Mutating a minibinder against an archaeal oxidoreductase

The target is a PPOX class F420-dependent oxidoreductase from Archaea.

Target sequence: MTEKSATLSHFDGEKVISLETYRRNGEPVRTPVWFLKENGLLYVHTDDSTGKVKRIRRNPKVRIAPSHFRGKPKADYIDGRAELETDPETVKKYQERIYERYGLQGTFAKFSQRFSRSKAKDIIIIIRP

Starting binder: MPTLKEIAKETLREAAKEYPNNAEKLAERPFRVVERLEKATGYPAEELKLDFLEAIEEVEAEQ

Here is the predicted structure of the unmutated complex.
Amino acid sequence: MTEKSATLSHFDGEKVISLETYRRNGEPVRTPVWFLKENGLLYVHTDDSTGKVKRIRRNPKVRIAPSHFRGKPKADYIDGRAELETDPETVKKYQERIYERYGLQGTFAKFSQRFSRSKAKDIIIIIRP
Amino acid sequence: MPTLKEIAKETLREAAKEYPNNAEKLAERPFRVVERLEKATGYPAEELKLDFLEAIEEVEAEQ
């Protein structure tokens, strides 16, 4: 079994991951995020105003670990590479699927976003472990 | 004094009694509480929303 295949099984049954991205000076920043696992990839919904998106644009190297809701990791981090998906139709598709995955939490988040005054664009982070 | 998460849990439990099968109404109630608390106290809405998301998970786990 490859290391990639074994580490993907660590995310089965998990609701939250800690996404580690890097500042310009190399300092890690760890944020808990919701995710969808599909076809060996992880999909994370966010927007283009967040620090994690700015950091990924500069440096697509990331690390991920399964996590508690508030960000305490449950396991060791694994390496990955992030891409940003910005096509509105594709972003909406994955955003909706992520919200549906999280039940009432997702419905609450969808309400919160619907009434947000933010003009930031929705973005999907695609993570290749 | 009740914490914000305790307020959120009570809000959800009360809404679930009235709307046990309507996820949209269940989600709307705590959202309106967040709006009122932000207006009344000035506490940041984004932090209130995180407390409410955690409360939702905990209440769902009690079932």

Every structure here is predicted, and every verdict on binding is computed from those structures, not measured.

The first trial introduces p.Leu53Val into the starting binder. What happens to predicted binding? It decreases. Valine shortens a side chain in the binder's third helix and favors helices less than leucine does. Neither version is docked reliably, so contacts cannot supply a reason. The starting design remains the current lead.

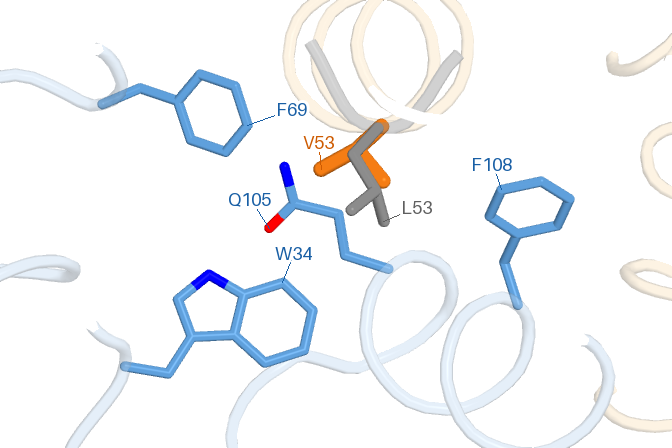
Binder mutation p.Leu53Val, old side chain gray and new orange, with target Trp34, Phe69, Gln105 and Phe108 in blue. Dashes in these pictures mark polar contacts in a single prediction; only those that persist from model to model count as bonds in the text.

Is predicted binding diminished in the p.Lys49Glu, p.Leu50Ile variant? Yes, it is. One mutation reverses a charge in the third helix, and the other moves a side-chain branch next to the backbone. The placement stays uncertain, and both are dropped.

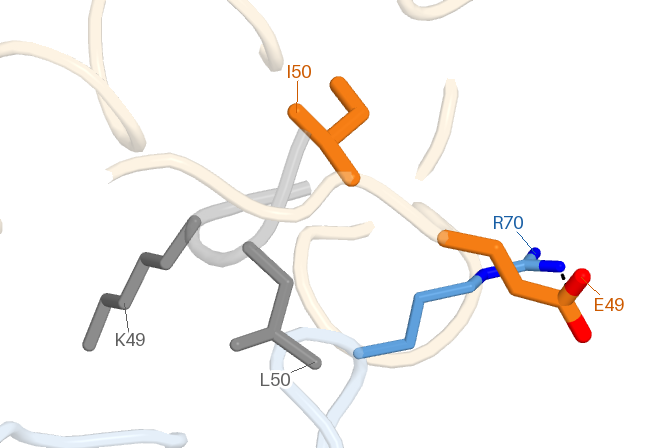
Mutations p.Lys49Glu and p.Leu50Ile with target Arg70, the old binder overlaid on the new pose.

What is the likely effect of p.Ala15Phe with p.Lys49Ser? Likely a loss in binding. The first helix gains a bulky ring while the third loses a long, positive side chain. With no dependable model of the complex, the cause is unclear, and neither is kept.

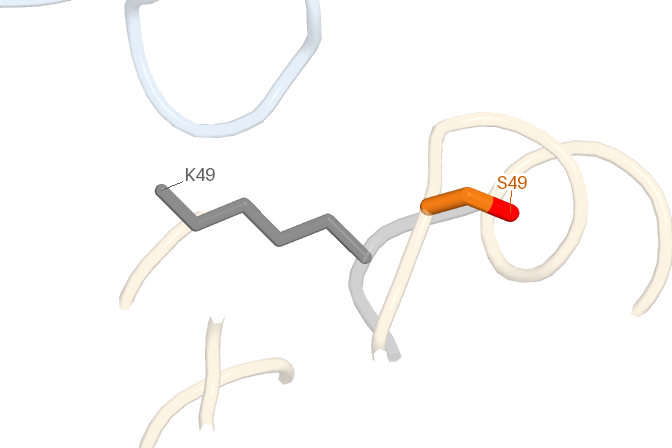
Mutation p.Lys49Ser, the old binder overlaid on the new pose, with no target residue near enough to draw.

Suppose p.Ala27Leu and p.Glu60Phe go in together. What happens to modelled binding? It decreases. Adding hydrophobic bulk to the second and third helices does not settle the binder onto the target, and the current lead stands.

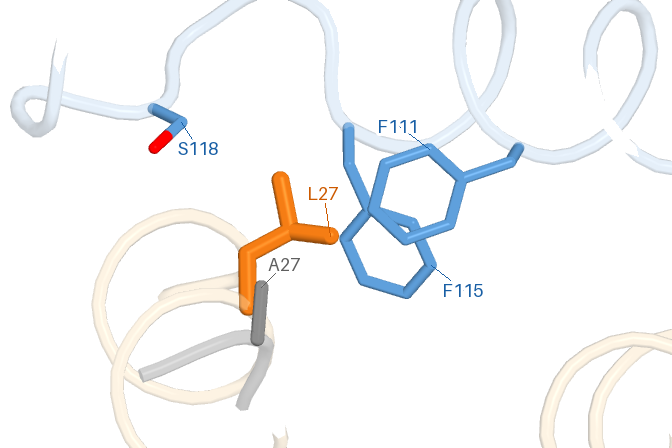
Mutation p.Ala27Leu with target Phe111, Phe115 and Ser118, the old binder overlaid on the new pose.

Is binding predicted to diminish with p.Ile56Leu? Yes. This third-helix mutation preserves size and hydrophobicity and alters only the branching. Shape may matter here, but the docking is too doubtful to show how. Ile56 stays.

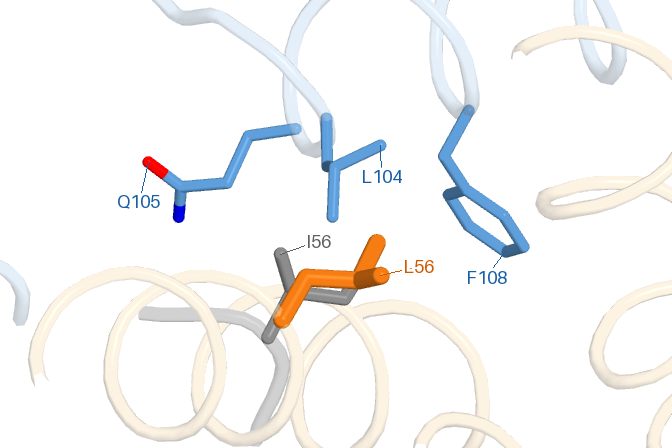
Mutation p.Ile56Leu with target Leu104, Gln105 and Phe108.

What is p.Phe52Asn likely to do? It likely weakens binding. A small amide replaces an aromatic ring in the third helix, which could cost packing within the binder or against the target. Still without a trustworthy pose, these cannot be told apart. Phe52 stays.

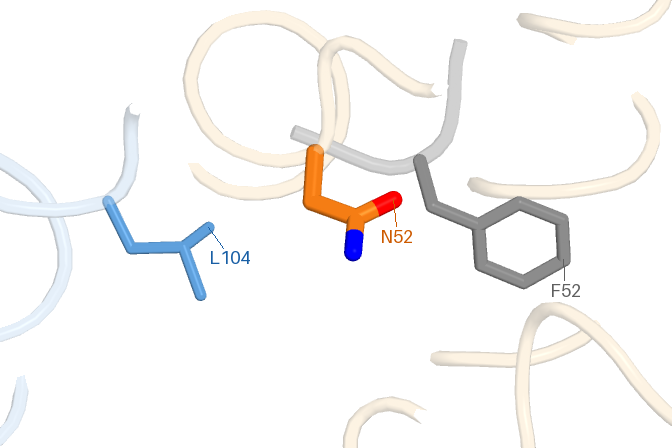
Mutation p.Phe52Asn with target Leu104, the old binder overlaid on the new pose.

Take p.Ile56Val together with p.Glu57His. What happens to computed binding? It decreases. The pair trims a hydrophobic side chain and removes a negative charge from the third helix. The binder's position remains unresolved, and both are discarded.

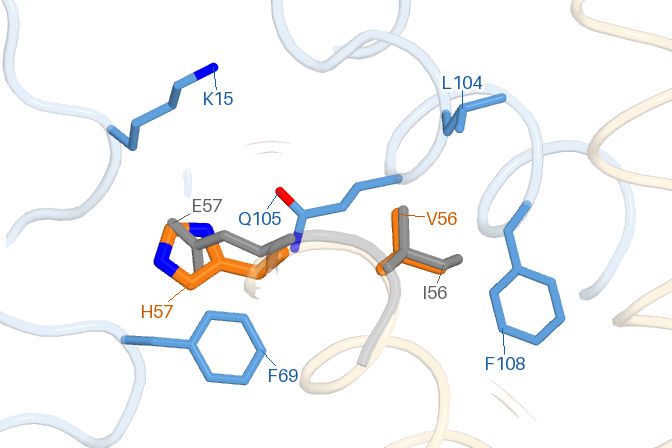
Mutations p.Ile56Val and p.Glu57His with target Lys15, Phe69, Leu104, Gln105 and Phe108.

Is predicted binding diminished in the p.Pro30Ala variant? No; it is greatly enhanced. The binder now docks with confidence, and Ala30, in its second helix, rests against target Phe108. Proline cannot donate the backbone hydrogen bond a helix relies on, so alanine plausibly steadies this helix while offering the ring a small nonpolar surface. This variant becomes the current lead.

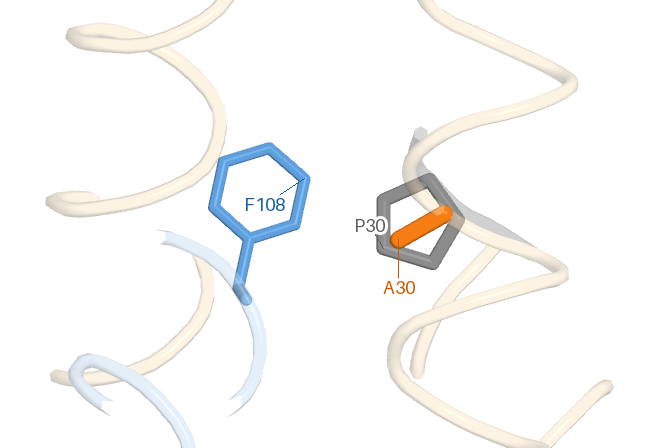
Mutation p.Pro30Ala with target Phe108.

What is the likely effect of p.Leu26Ile? Likely a gain in binding. This second-helix position lies against target Leu104 both before and after. Isoleucine may fit that aliphatic neighbor more snugly, though the unchanged contact does not explain the gain. Ile26 joins Ala30 in the current lead.

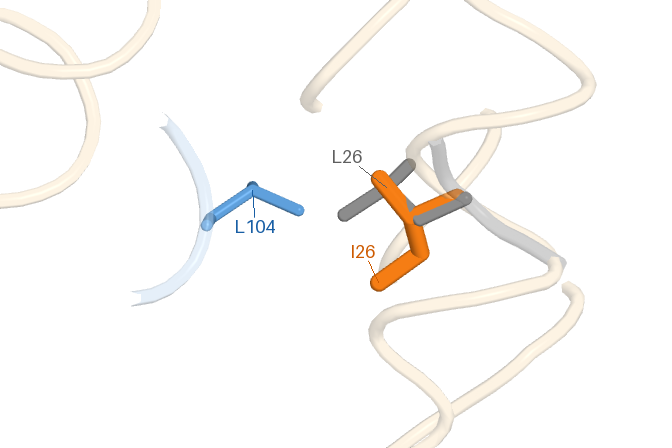
Mutation p.Leu26Ile with target Leu104.

Suppose p.Glu60Arg is introduced. What happens to predicted binding? It stays about the same. Glu60, near the end of the third helix, only grazes target Leu104. Arg60 brings a positive charge near the likewise positive target Lys15, and binder Val34 loses contact with target Phe108. Both look unfavorable, yet neither carries an evident cost. The current lead keeps Glu60.

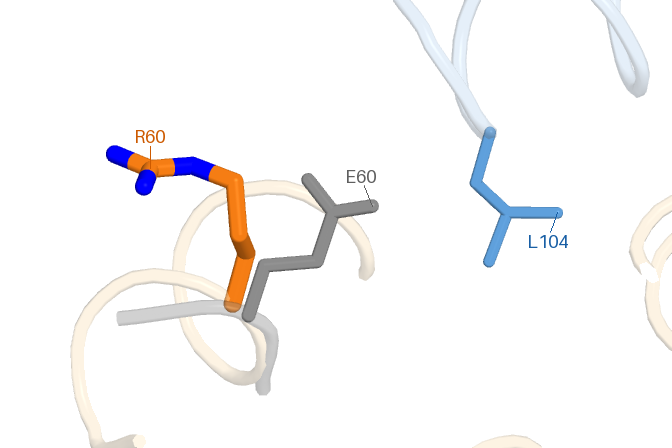
Mutation p.Glu60Arg with target Leu104.

Is modelled binding diminished in the p.Leu12Glu, p.Glu60Tyr variant? Yes, severely. Tyr60 settles against target Leu104, but binder Ile26 loses its hold on that same residue. Position 12, in the first helix, makes no lasting target contact as either leucine or glutamate, though a charge there might disturb the binder's own core. Either mutation could be responsible, and neither is kept.

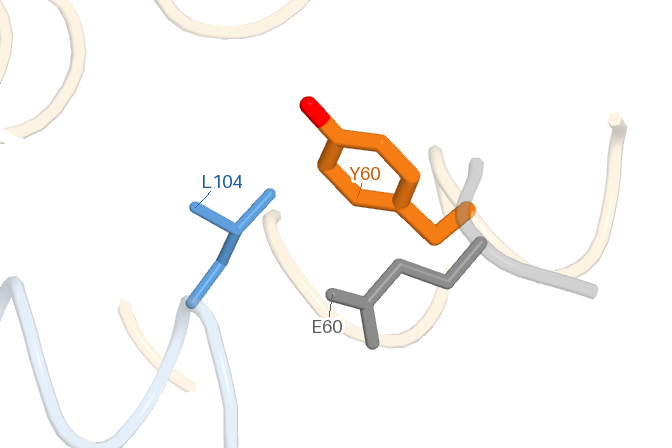
Mutation p.Glu60Tyr with target Leu104.

What is the likely effect of p.Glu60Pro? Likely a loss in binding. The glancing contact with target Leu104 disappears. Since arginine is tolerated here, losing the negative charge seems an unlikely cause; more plausibly, proline disrupts the end of the third helix. Glu60 stays.

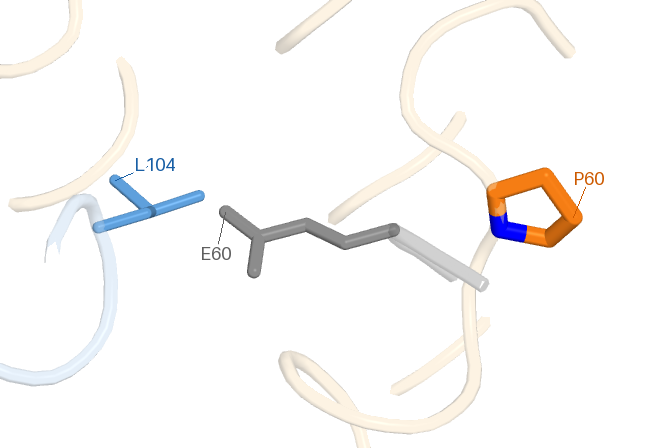
Mutation p.Glu60Pro with target Leu104.

Consider p.Glu57Lys. What happens to computed binding? It decreases. Binder Glu57 forms a salt bridge with Lys15 on a target loop, whereas Lys57 merely brushes target Gln105. Losing that pairing of opposite charges probably accounts for the drop, and the current lead is unchanged.

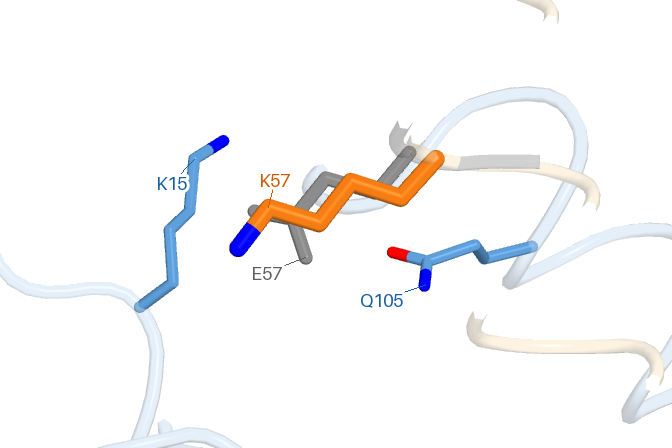
Mutation p.Glu57Lys with target Lys15 and Gln105.

Is predicted binding diminished by p.Ala30Ile? Yes, it is. Ile30 still meets target Phe108, but binder Val34 no longer does, while binder Ala23 picks up target Thr107. The larger, branched side chain may shift how the second helix sits. Alanine, which outperforms both proline and isoleucine here, is retained.

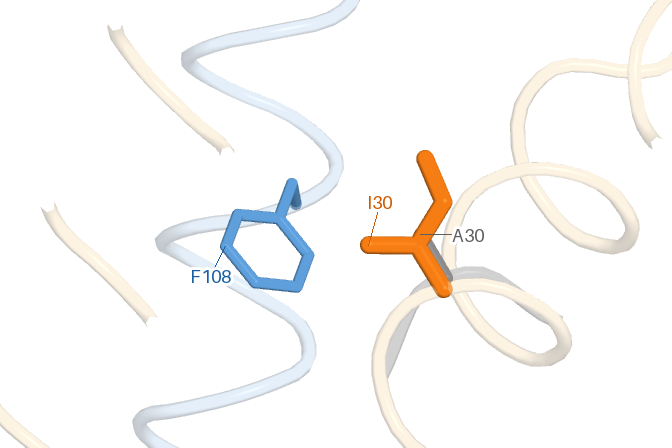
Mutation p.Ala30Ile with target Phe108.

What is the likely effect of p.Asp51Ile with p.Glu57Asp? Likely a gain in binding. In the third helix, Ile51 gives up the aspartate's salt bridge to target Arg70 and makes only faint contact with it. The shorter Asp57 preserves the bridge to target Lys15 and adds a hydrogen bond to target Gln105. That bond could help, as could replacing Asp51 with a residue more comfortable in a helix, but neither mutation is tested alone. Both enter the current lead.

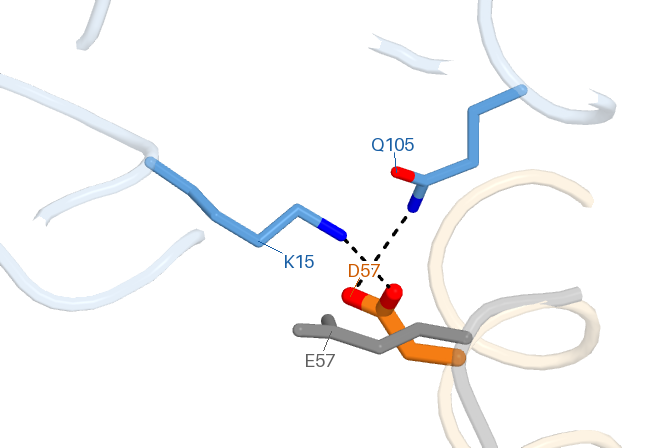
Mutation p.Glu57Asp with target Lys15 and Gln105.

Suppose p.Leu12Phe is combined with p.Glu54Lys. What happens to predicted binding? It decreases sharply. Binder Glu54 lies against target Phe69 and Arg70 and forms a salt bridge with the arginine; Lys54 retains only Phe69. Phe12 presses on target Leu104, which Leu12 hardly reaches. Meanwhile binder Ala23 gains target Thr107, and binder Lys49 loses target Phe108. The broken bridge is a reasonable suspect, but the bulkier Phe12 may also displace the binder. Both are dropped.

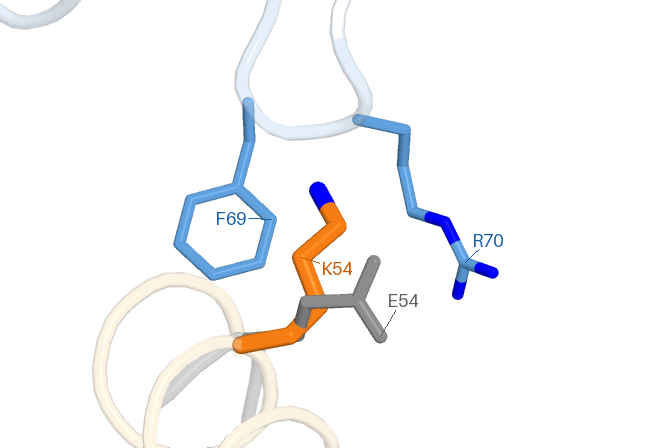
Mutation p.Glu54Lys with target Phe69 and Arg70.

The best design overall carries p.Leu26Ile, p.Pro30Ala, p.Asp51Ile and p.Glu57Asp. It is predicted to bind far better than the start, with a confidently modelled interface.

Final binder: MPTLKEIAKETLREAAKEYPNNAEKIAERAFRVVERLEKATGYPAEELKLIFLEAIDEVEAEQ

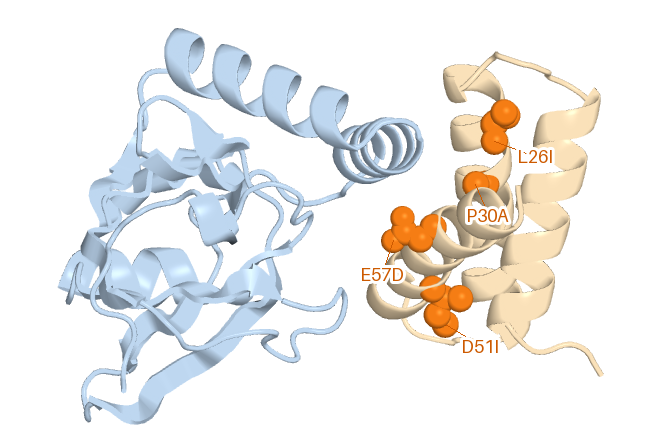
The final complex, target pale blue and binder pale orange, with side chains that differ from the start as orange spheres.

For this target, the predictions favor nonpolar packing against a helical patch, supported by acidic side chains facing basic loop residues. Target Phe108 is central, surrounded by binder Ala27, Ala30, Val34, Lys49, Phe52, Leu53 and Ile56. Binder Ile26 and Ile56 cover target Leu104, while Glu24, Ala27, Glu28 and Phe31 meet target Phe111, with Phe31 also reaching Ser112 and Phe115. On the target's loops, binder Leu50 lies against Phe69 and Arg70, and Leu53 against Trp34 and Phe69.

The favored side chains are a small, helix-friendly one at binder position 30, isoleucine at 26 and 56, phenylalanine at 52 and leucine at 53, though the evidence for the last three comes from uncertain poses. Acids suit positions 47 and 54, which pair with target Arg70, and position 57, where aspartate engages both target Lys15 and Gln105. An acid at 51 appears dispensable.

The predictions argue against proline at 30 or 60, isoleucine at 30 and lysine at 57. Lysine at 54 and replacements for Leu12 also call for caution, although they are tested only alongside other mutations.